Mutating a nanobody against a PucR helix-turn-helix protein

The target is a PucR C-terminal helix-turn-helix domain-containing protein from Lactobacillaceae, possibly just one domain of it: MKKLSRVQDSRLYPEEMDQLLENHEMFETIREFFRQNESVKKTSQALITHPNTVRYRLEMIYKRTGLDYRLTNDKFLIYIAFIKKLLAKVNNE

The starting binder is a nanobody of 120 residues: QVQLQESGGGLVQAGGSLRLSCAASGSISSIDSMGWYRQAPGKQRELVAAINRRGRAVYANSVKGRFTISRDNAANTVYLQMNSLKPEDTAVYYCNVNASLSSSSFRDYWGQGTQVTVSS

Co-folded model of the target and the binder:
Amino acid sequence: MKKLSRVQDSRLYPEEMDQLLENHEMFETIREFFRQNESVKKTSQALITHPNTVRYRLEMIYKRTGLDYRLTNDKFLIYIAFIKKLLAKVNNE
Amino acid sequence: QVQLQESGGGLVQAGGSLRLSCAASGSISSIDSMGWYRQAPGKQRELVAAINRRGRAVYANSVKGRFTISRDNAANTVYLQMNSLKPEDTAVYYCNVNASLSSSSFRDYWGQGTQVTVSS
């Protein structure tokens, strides 16, 4: 917990990632995208939505934060932000 | 709510240039990103370029090095300078604004679209 709270420092990832992760559909899409090994098709199937909806949500990350989910370094930062949010949800439940 | 007024577009020969503009008004303090999408006939709408609140610009790979997005903060207007235009850039271009409605929700606002046609 304390280690991940230091990750909130904007020097690691744009704070806009935290804002996006407050949105339920964005959170679930990011969760499932990584669970499905970054397959848009499998992610859309798991979420019971169109692949274009998944692409749109991933694109939202890009246009709001500048992080490109297709680049290794940026994926790492997106996943760090996701894990931090996931741990915060577990601790509050 | 956000109101958008877009202009620009038209017909140009391959290799030419065009500049699109989009002015935002209304609840402008809630705007998190401004930019452009495009849609060609029979294709899905795609992000072309966007610039966020902090001035970070992002581009589709197909336009990097040819298109430049910029923002006039005083006028709340974004510009898309399109250079070295190719026939495959032919599309309707839509201004897009993404704004926060709350800490956990956001909304897109769309312009009416402007046609860009690049002749070979």
């Amino acid at each position: 917990m304390k280690k991940l709270s230091r990750v909130q420092d904007s020097r690691l990832y744009p704070e806009e990632m935290d804002q996006l992760l407050e949105n339920h559909e964005m959170f679930e899409t990011i969760r499932e995208f990584f669970r499905q090994n970054e397959s848009v098709k499998k992610t859309s199937q798991a979420l019971i939505t169109h692949p274009n909806t998944v692409r749109y949500r991933l694109e939202m990350i890009y246009k709001r934060t500048g992080l490109d989910y297709r680049l290794t370094n940026d994926k790492f930062l997106i996943y760090i932000a996701f894990i931090k949010k996931l741990l915060a949800k577990v601790n509050n439940e | 709510q956000v109101q958008l007024q877009e202009s620009g577009g038209g017909l140009v020969q391959a290799g030419g240039s065009l500049r699109l503009s989009c002015a935002a008004s209304g609840s402008i303090s809630s705007i998190d990103s401004m930019g452009w999408y495009r849609q060609a006939p029979g294709k899905q709408r795609e992000l072309v370029a966007a610039i966020n609140r902090r001035g970070r610009a992002v581009y589709a790979n197909s336009v990097k090095g040819r298109f430049t997005i910029s923002r006039d903060n005083a006028a709340n207007t974004v510009y898309l300078q399109m250079n070295s235009l190719k026939p495959e850039d032919t599309a309707v271009y839509y201004c897009n604004v993404n704004a926060s409605l709350s800490s956990s929700s956001f909304r897109d606002y769309w312009g009416q679209g402007t046609q860009v046609t690049v002749s070979s």

Residues are numbered sequentially along each chain, not by an antibody scheme. The site is mostly helical, with one stretch of the target running from P14 to M26 and another from Y56 to G66. It offers acidic residues (E15, E16, E22, E59), basic ones (K63, R64) and nonpolar or aromatic surface (L20, M26, Y56, M60, Y62).

The nanobody meets it with all three CDR loops and the framework residues Y37 and L47. CDR1 touches the target's R64, CDR2 reaches E15, E16 and Y62 through G66, and CDR3 spans both stretches. All structures and binding effects described here are computed, and none has been measured. Each design is made from, and compared with, the best so far, called the template.

The first design combines N98S and S104L in CDR3, and is expected to be a much weaker binder. In the template, N98 rests against the target's M60 and hydrogen-bonds to R64, while S104 touches E22 and bonds to N23 through its backbone. The variant cannot be placed with confidence. Serine may be too short or leucine too bulky, but the pair cannot be separated.

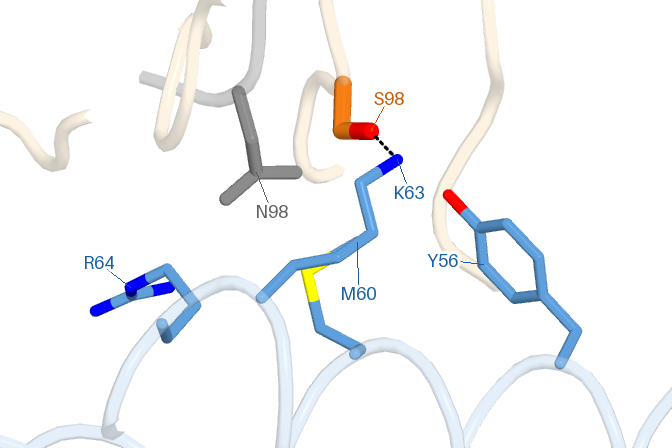
N98S near the target's Y56, M60, K63 and R64, with the old side chain gray, the new one orange and target residues blue. Only one of the repeated predictions is pictured each time, with dashes for its possible hydrogen bonds; some don't hold up in repeat predictions, and the text doesn't count them.

With V58P in CDR2 and S105G in CDR3, predicted affinity falls sharply. V58 lies against the target's Y62, K63 and G66, whereas S105 only grazes N23. No reliable complex emerges. Proline constrains the backbone and glycine loosens it, so either could disturb its loop.

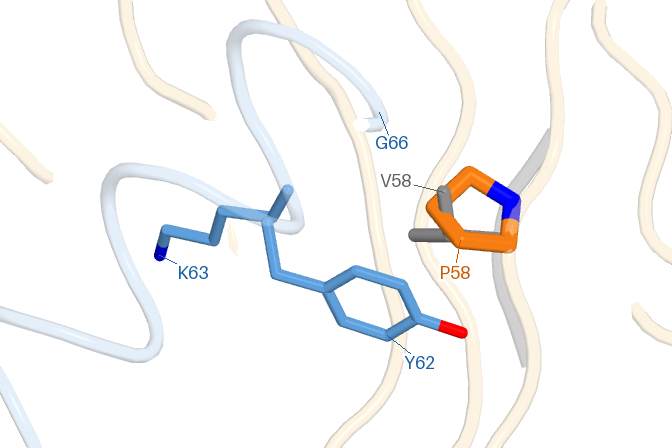
V58P laid onto the template's pose, beside the target's Y62, K63 and G66.

F106L, in CDR3, is predicted to diminish binding greatly. The phenylalanine sits against the target's L20, N23 and M60, and with leucine the binding mode becomes uncertain. Leucine is also hydrophobic, so the patch probably needs the size or flat face of a ring.

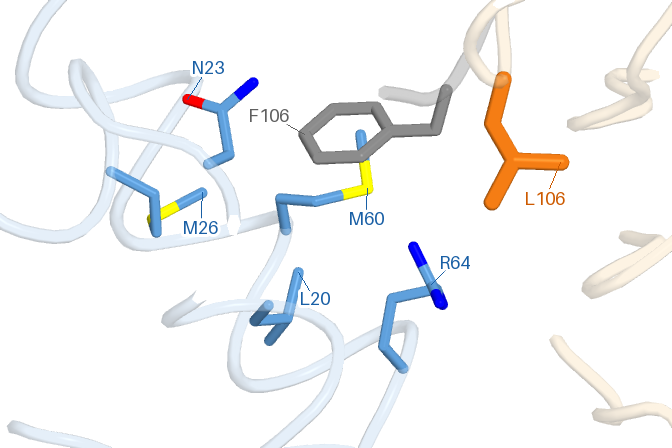
F106L among the target's L20, N23, M26, M60 and R64.

A99V, also in CDR3, is predicted to be neutral. Neither alanine nor valine makes lasting contact with the target, so the added bulk presumably has nothing to engage. The starting sequence remains the template.

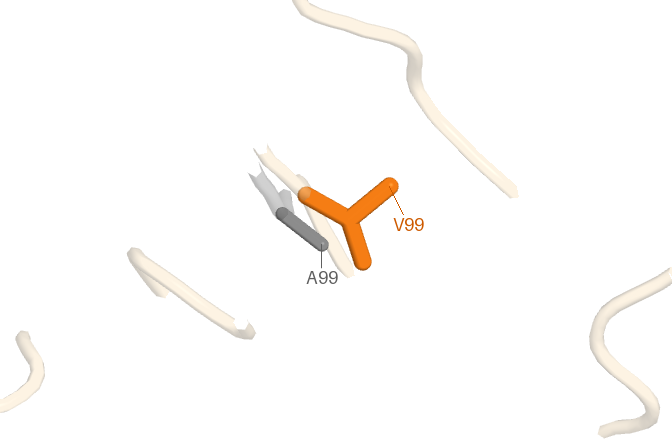
A99V, with no target residue close enough to be drawn.

D32L, in CDR1, is expected to enhance affinity. Aspartate touches the target's R64 and forms a salt bridge with it, and leucine keeps only the nonpolar contact. Elsewhere, the binder's Y37 settles against K63, and its R54 draws back from E15 while keeping the salt bridge there. Exposed salt bridges often contribute little because water competes for both charges, and leucine may suit the arginine's hydrocarbon stem better. This design becomes the template.

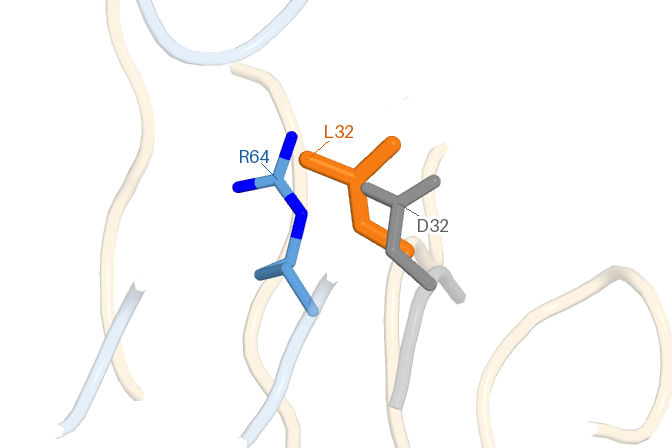
D32L beside the target's R64.

V58S is predicted to be strongly deleterious. In the current template, valine leans on the target's Y62, and the serine variant finds no dependable position. Since this mutation comes alone, it suggests that a small polar group cannot replace the hydrophobic contact. It also makes position 58 a plausible cause of the V58P and S105G result.

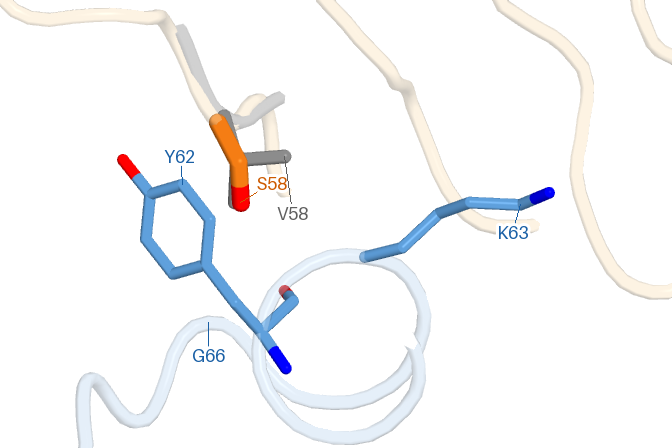
V58S laid onto the template's pose, near the target's Y62, K63 and G66.

Predicted affinity falls steeply with F106Q. The ring, which now touches the target's M26 as well as L20, N23 and M60, gives way to a glutamine that leaves this patch and hydrogen-bonds to R64. The binder's N52 gains contact with R64, but S104 loses E22 and N23, and D108 loses its salt bridge to K63. The ring seems to hold the surrounding loop in place.

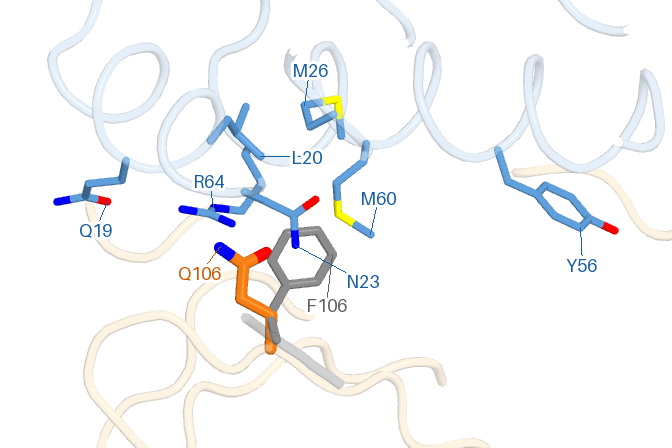
F106Q with the target's Q19, L20, N23, M26, Y56, M60 and R64.

The L32K design is expected to be a far weaker binder. Lysine puts a positive charge where leucine touches the target's R64, and the complex is no longer modelled with confidence. Repulsion between like charges is a likely reason.

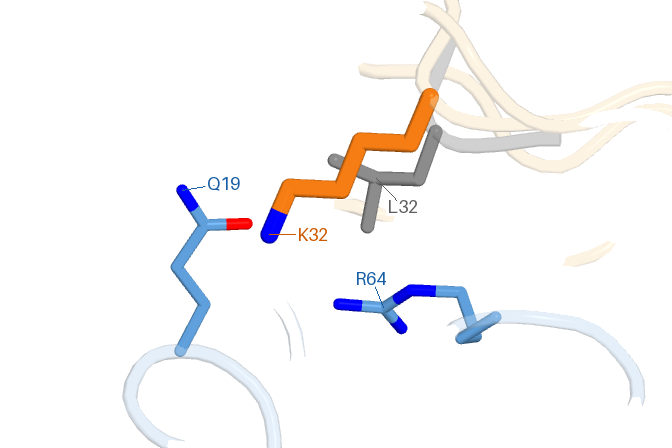
L32K laid onto the template's pose, near the target's Q19 and R64.

D108W, at the end of CDR3, is expected to reduce affinity severely. Aspartate hydrogen-bonds to the target's Y56 and pairs with K63. Tryptophan lacks the carboxylate and needs much more room, and either problem could explain why no convincing arrangement is found.

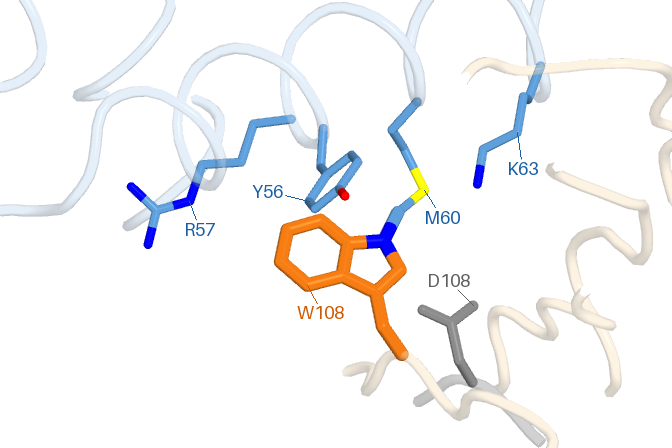
D108W near the target's Y56, R57, M60 and K63.

For L32R, predicted affinity falls by a wide margin. Arginine replaces the leucine next to the target's R64, and the nanobody's placement becomes unreliable. Together with L32K, this points to positive charge as the trouble, since both aspartate and leucine are accommodated.

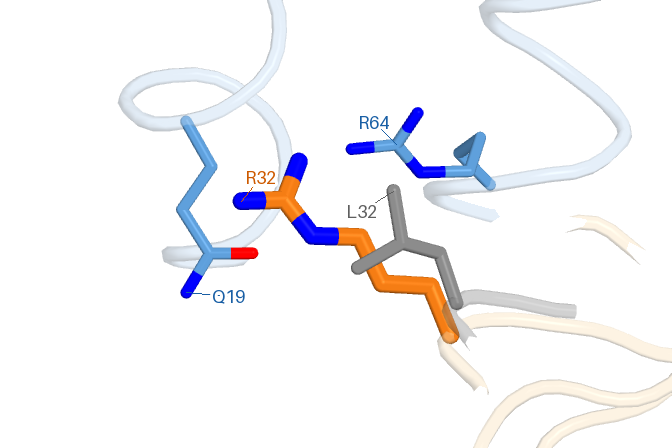
L32R laid onto the template's pose, near the target's Q19 and R64.

Pairing N96Y with D108M in CDR3 is predicted to diminish binding drastically. The binder's N96 hydrogen-bonds to the target's K63, and D108 engages both K63 and Y56. Replacing them with larger, less polar residues leaves no trustworthy complex. The lysine may be left short of polar partners, though neither mutation can be singled out.

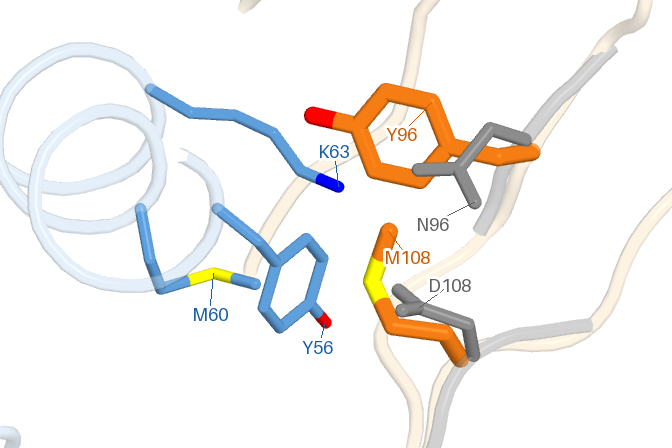
D108M and N96Y laid onto the template's pose, near the target's Y56, M60 and K63.

N96Y together with F106Y is predicted to be deleterious. Y96 rests against the target's K63 without the asparagine's hydrogen bond, and Y106 keeps N23 and M60 but loses L20 and M26. The binder's D108 also loses its salt bridge. New contacts, from the binder's S33 to the K63 backbone, R56 to G66 and D108 to Y56, apparently do not compensate. Either tyrosine could be responsible, but a complex still forms with Y96, hinting that D108M contributes to the previous result.

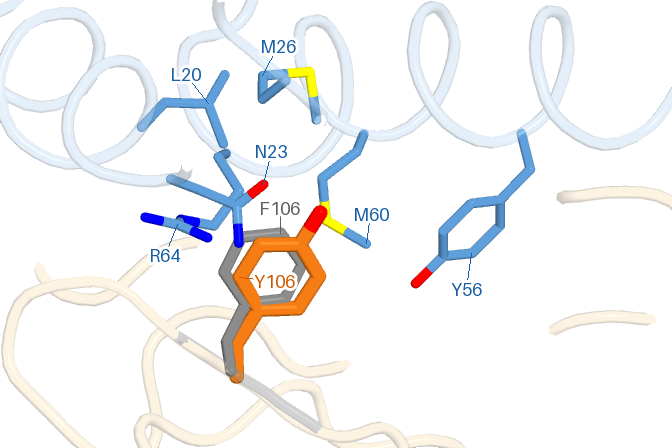
F106Y with the target's L20, N23, M26, Y56, M60 and R64.

S33T, in CDR1, is predicted to boost binding. Serine only brushes the target's K63 and R64, while threonine sits against both, probably because its extra methyl group fills a small gap. The binder's D108 moves against Y56 and gives up its salt bridge to K63, and Y37 keeps its hydrogen bond to K63 but loses the closer packing. That salt bridge therefore looks dispensable. The template now carries D32L and S33T.

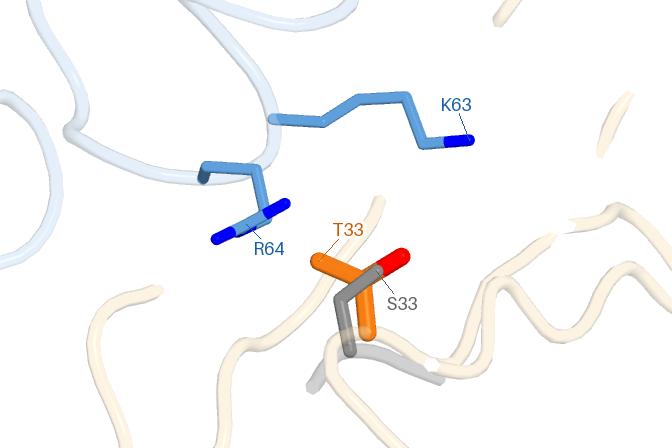
S33T beside the target's K63 and R64.

The combination of S105Y and F106I is expected to reduce affinity markedly. Neither new side chain holds steady contact with the target, so L20, N23, M26 and M60 lose the ring that covered them. The binder's S104 again lets go of E22 and N23, although N52 gains a hydrogen bond to E16. This resembles F106Q and suggests that losing the ring matters, but Y105 may share the blame.

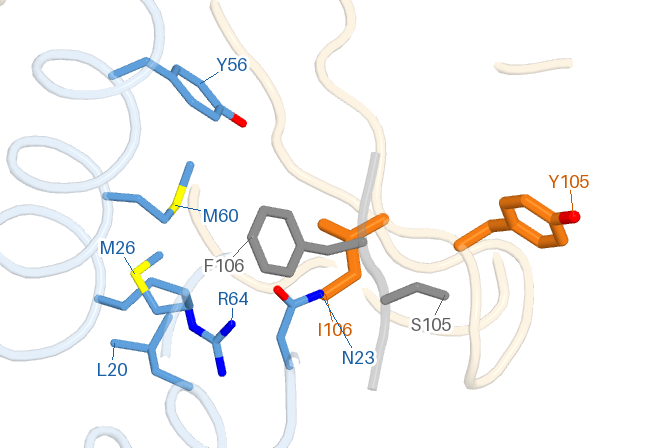
F106I and S105Y with the target's L20, N23, M26, Y56, M60 and R64.

With N98V and F106W, the design is expected to be a stronger binder. In the template, N98 touches the target's M60 but no longer bonds to R64, and valine keeps that contact with a nonpolar side chain. Tryptophan covers L20, N23, M26 and M60 as phenylalanine does, and adds a hydrogen bond to Y56, presumably through its indole NH. The binder's L32 loses touch with R64. Both mutations make chemical sense, neither is tested alone, and both join the template.

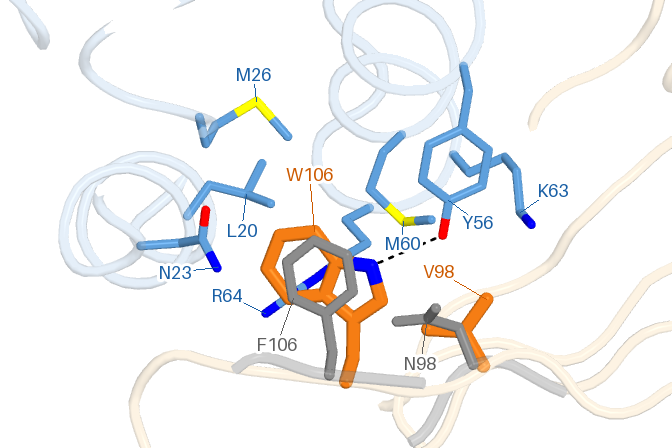
F106W and N98V with the target's L20, N23, M26, Y56, M60, K63 and R64.

S105R leaves predicted affinity about the same. Serine skims the target's N23, whereas arginine reaches out to form a salt bridge with E25. Ordering a long, exposed side chain may cost as much as the pairing returns, and the mutation is not kept.

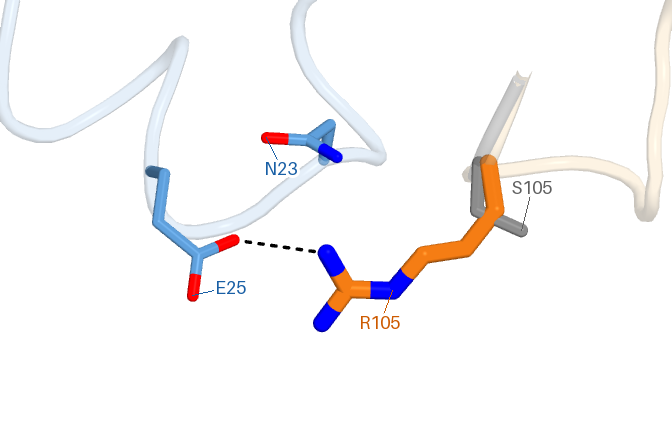
S105R near the target's N23 and E25.

S105D is predicted to be highly deleterious. Serine's faint contact with the target's N23 does not explain so large an effect, and the variant has no well-defined placement to inspect. One possibility is repulsion from the target's nearby E22 and E25, which would fit the tolerance of arginine.

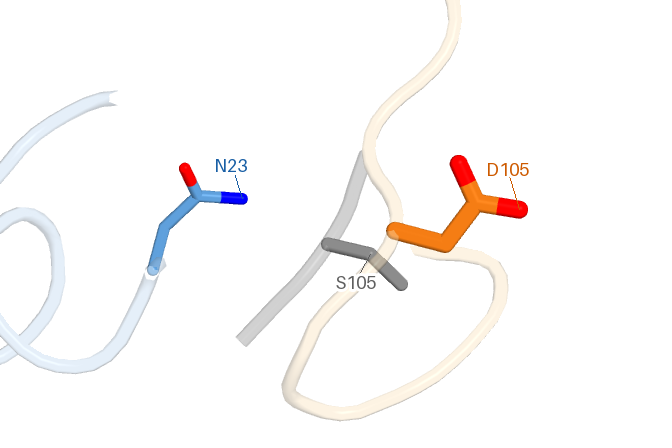
S105D laid onto the template's pose, beside the target's N23.

The best design overall carries D32L, S33T, N98V and F106W. It is expected to be a much stronger binder than the start, and its interface is modelled with confidence. Its sequence is: QVQLQESGGGLVQAGGSLRLSCAASGSISSILTMGWYRQAPGKQRELVAAINRRGRAVYANSVKGRFTISRDNAANTVYLQMNSLKPEDTAVYYCNVVASLSSSSWRDYWGQGTQVTVSS

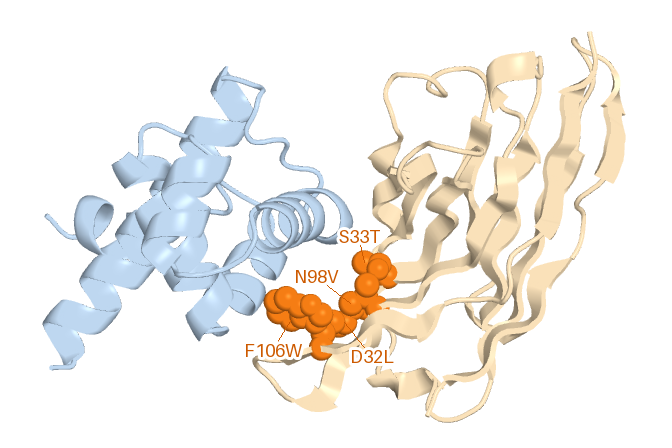
The whole final complex, with the target pale blue, the binder pale orange and the side chains that differ from the start as orange spheres.

The predictions favor a large aromatic residue at binder position 106, covering the target's L20, N23, M26 and M60. Tryptophan, accompanied by valine at 98 against M60, fares best. They also favor valine at 58 against the target's Y62, threonine at 33 against K63 and R64, and leucine at 32. Compact polar residues are best kept at 96 and 108, where asparagine bonds to the target's K63 and aspartate to Y56.

Other contacts persist but are never tested by mutation. The binder's Y37 bonds to E59 and K63, L47 and A50 supply nonpolar contact, R54 pairs with E15 and E16, and N52, R56 and Y59 make hydrogen bonds involving backbone atoms.

The predictions argue against a nonaromatic residue at 106, serine at 58, positive charge at 32, negative charge at 105 and bulky replacements at 108. On this target, they reward close nonpolar fit backed by hydrogen bonds more than an extra salt bridge.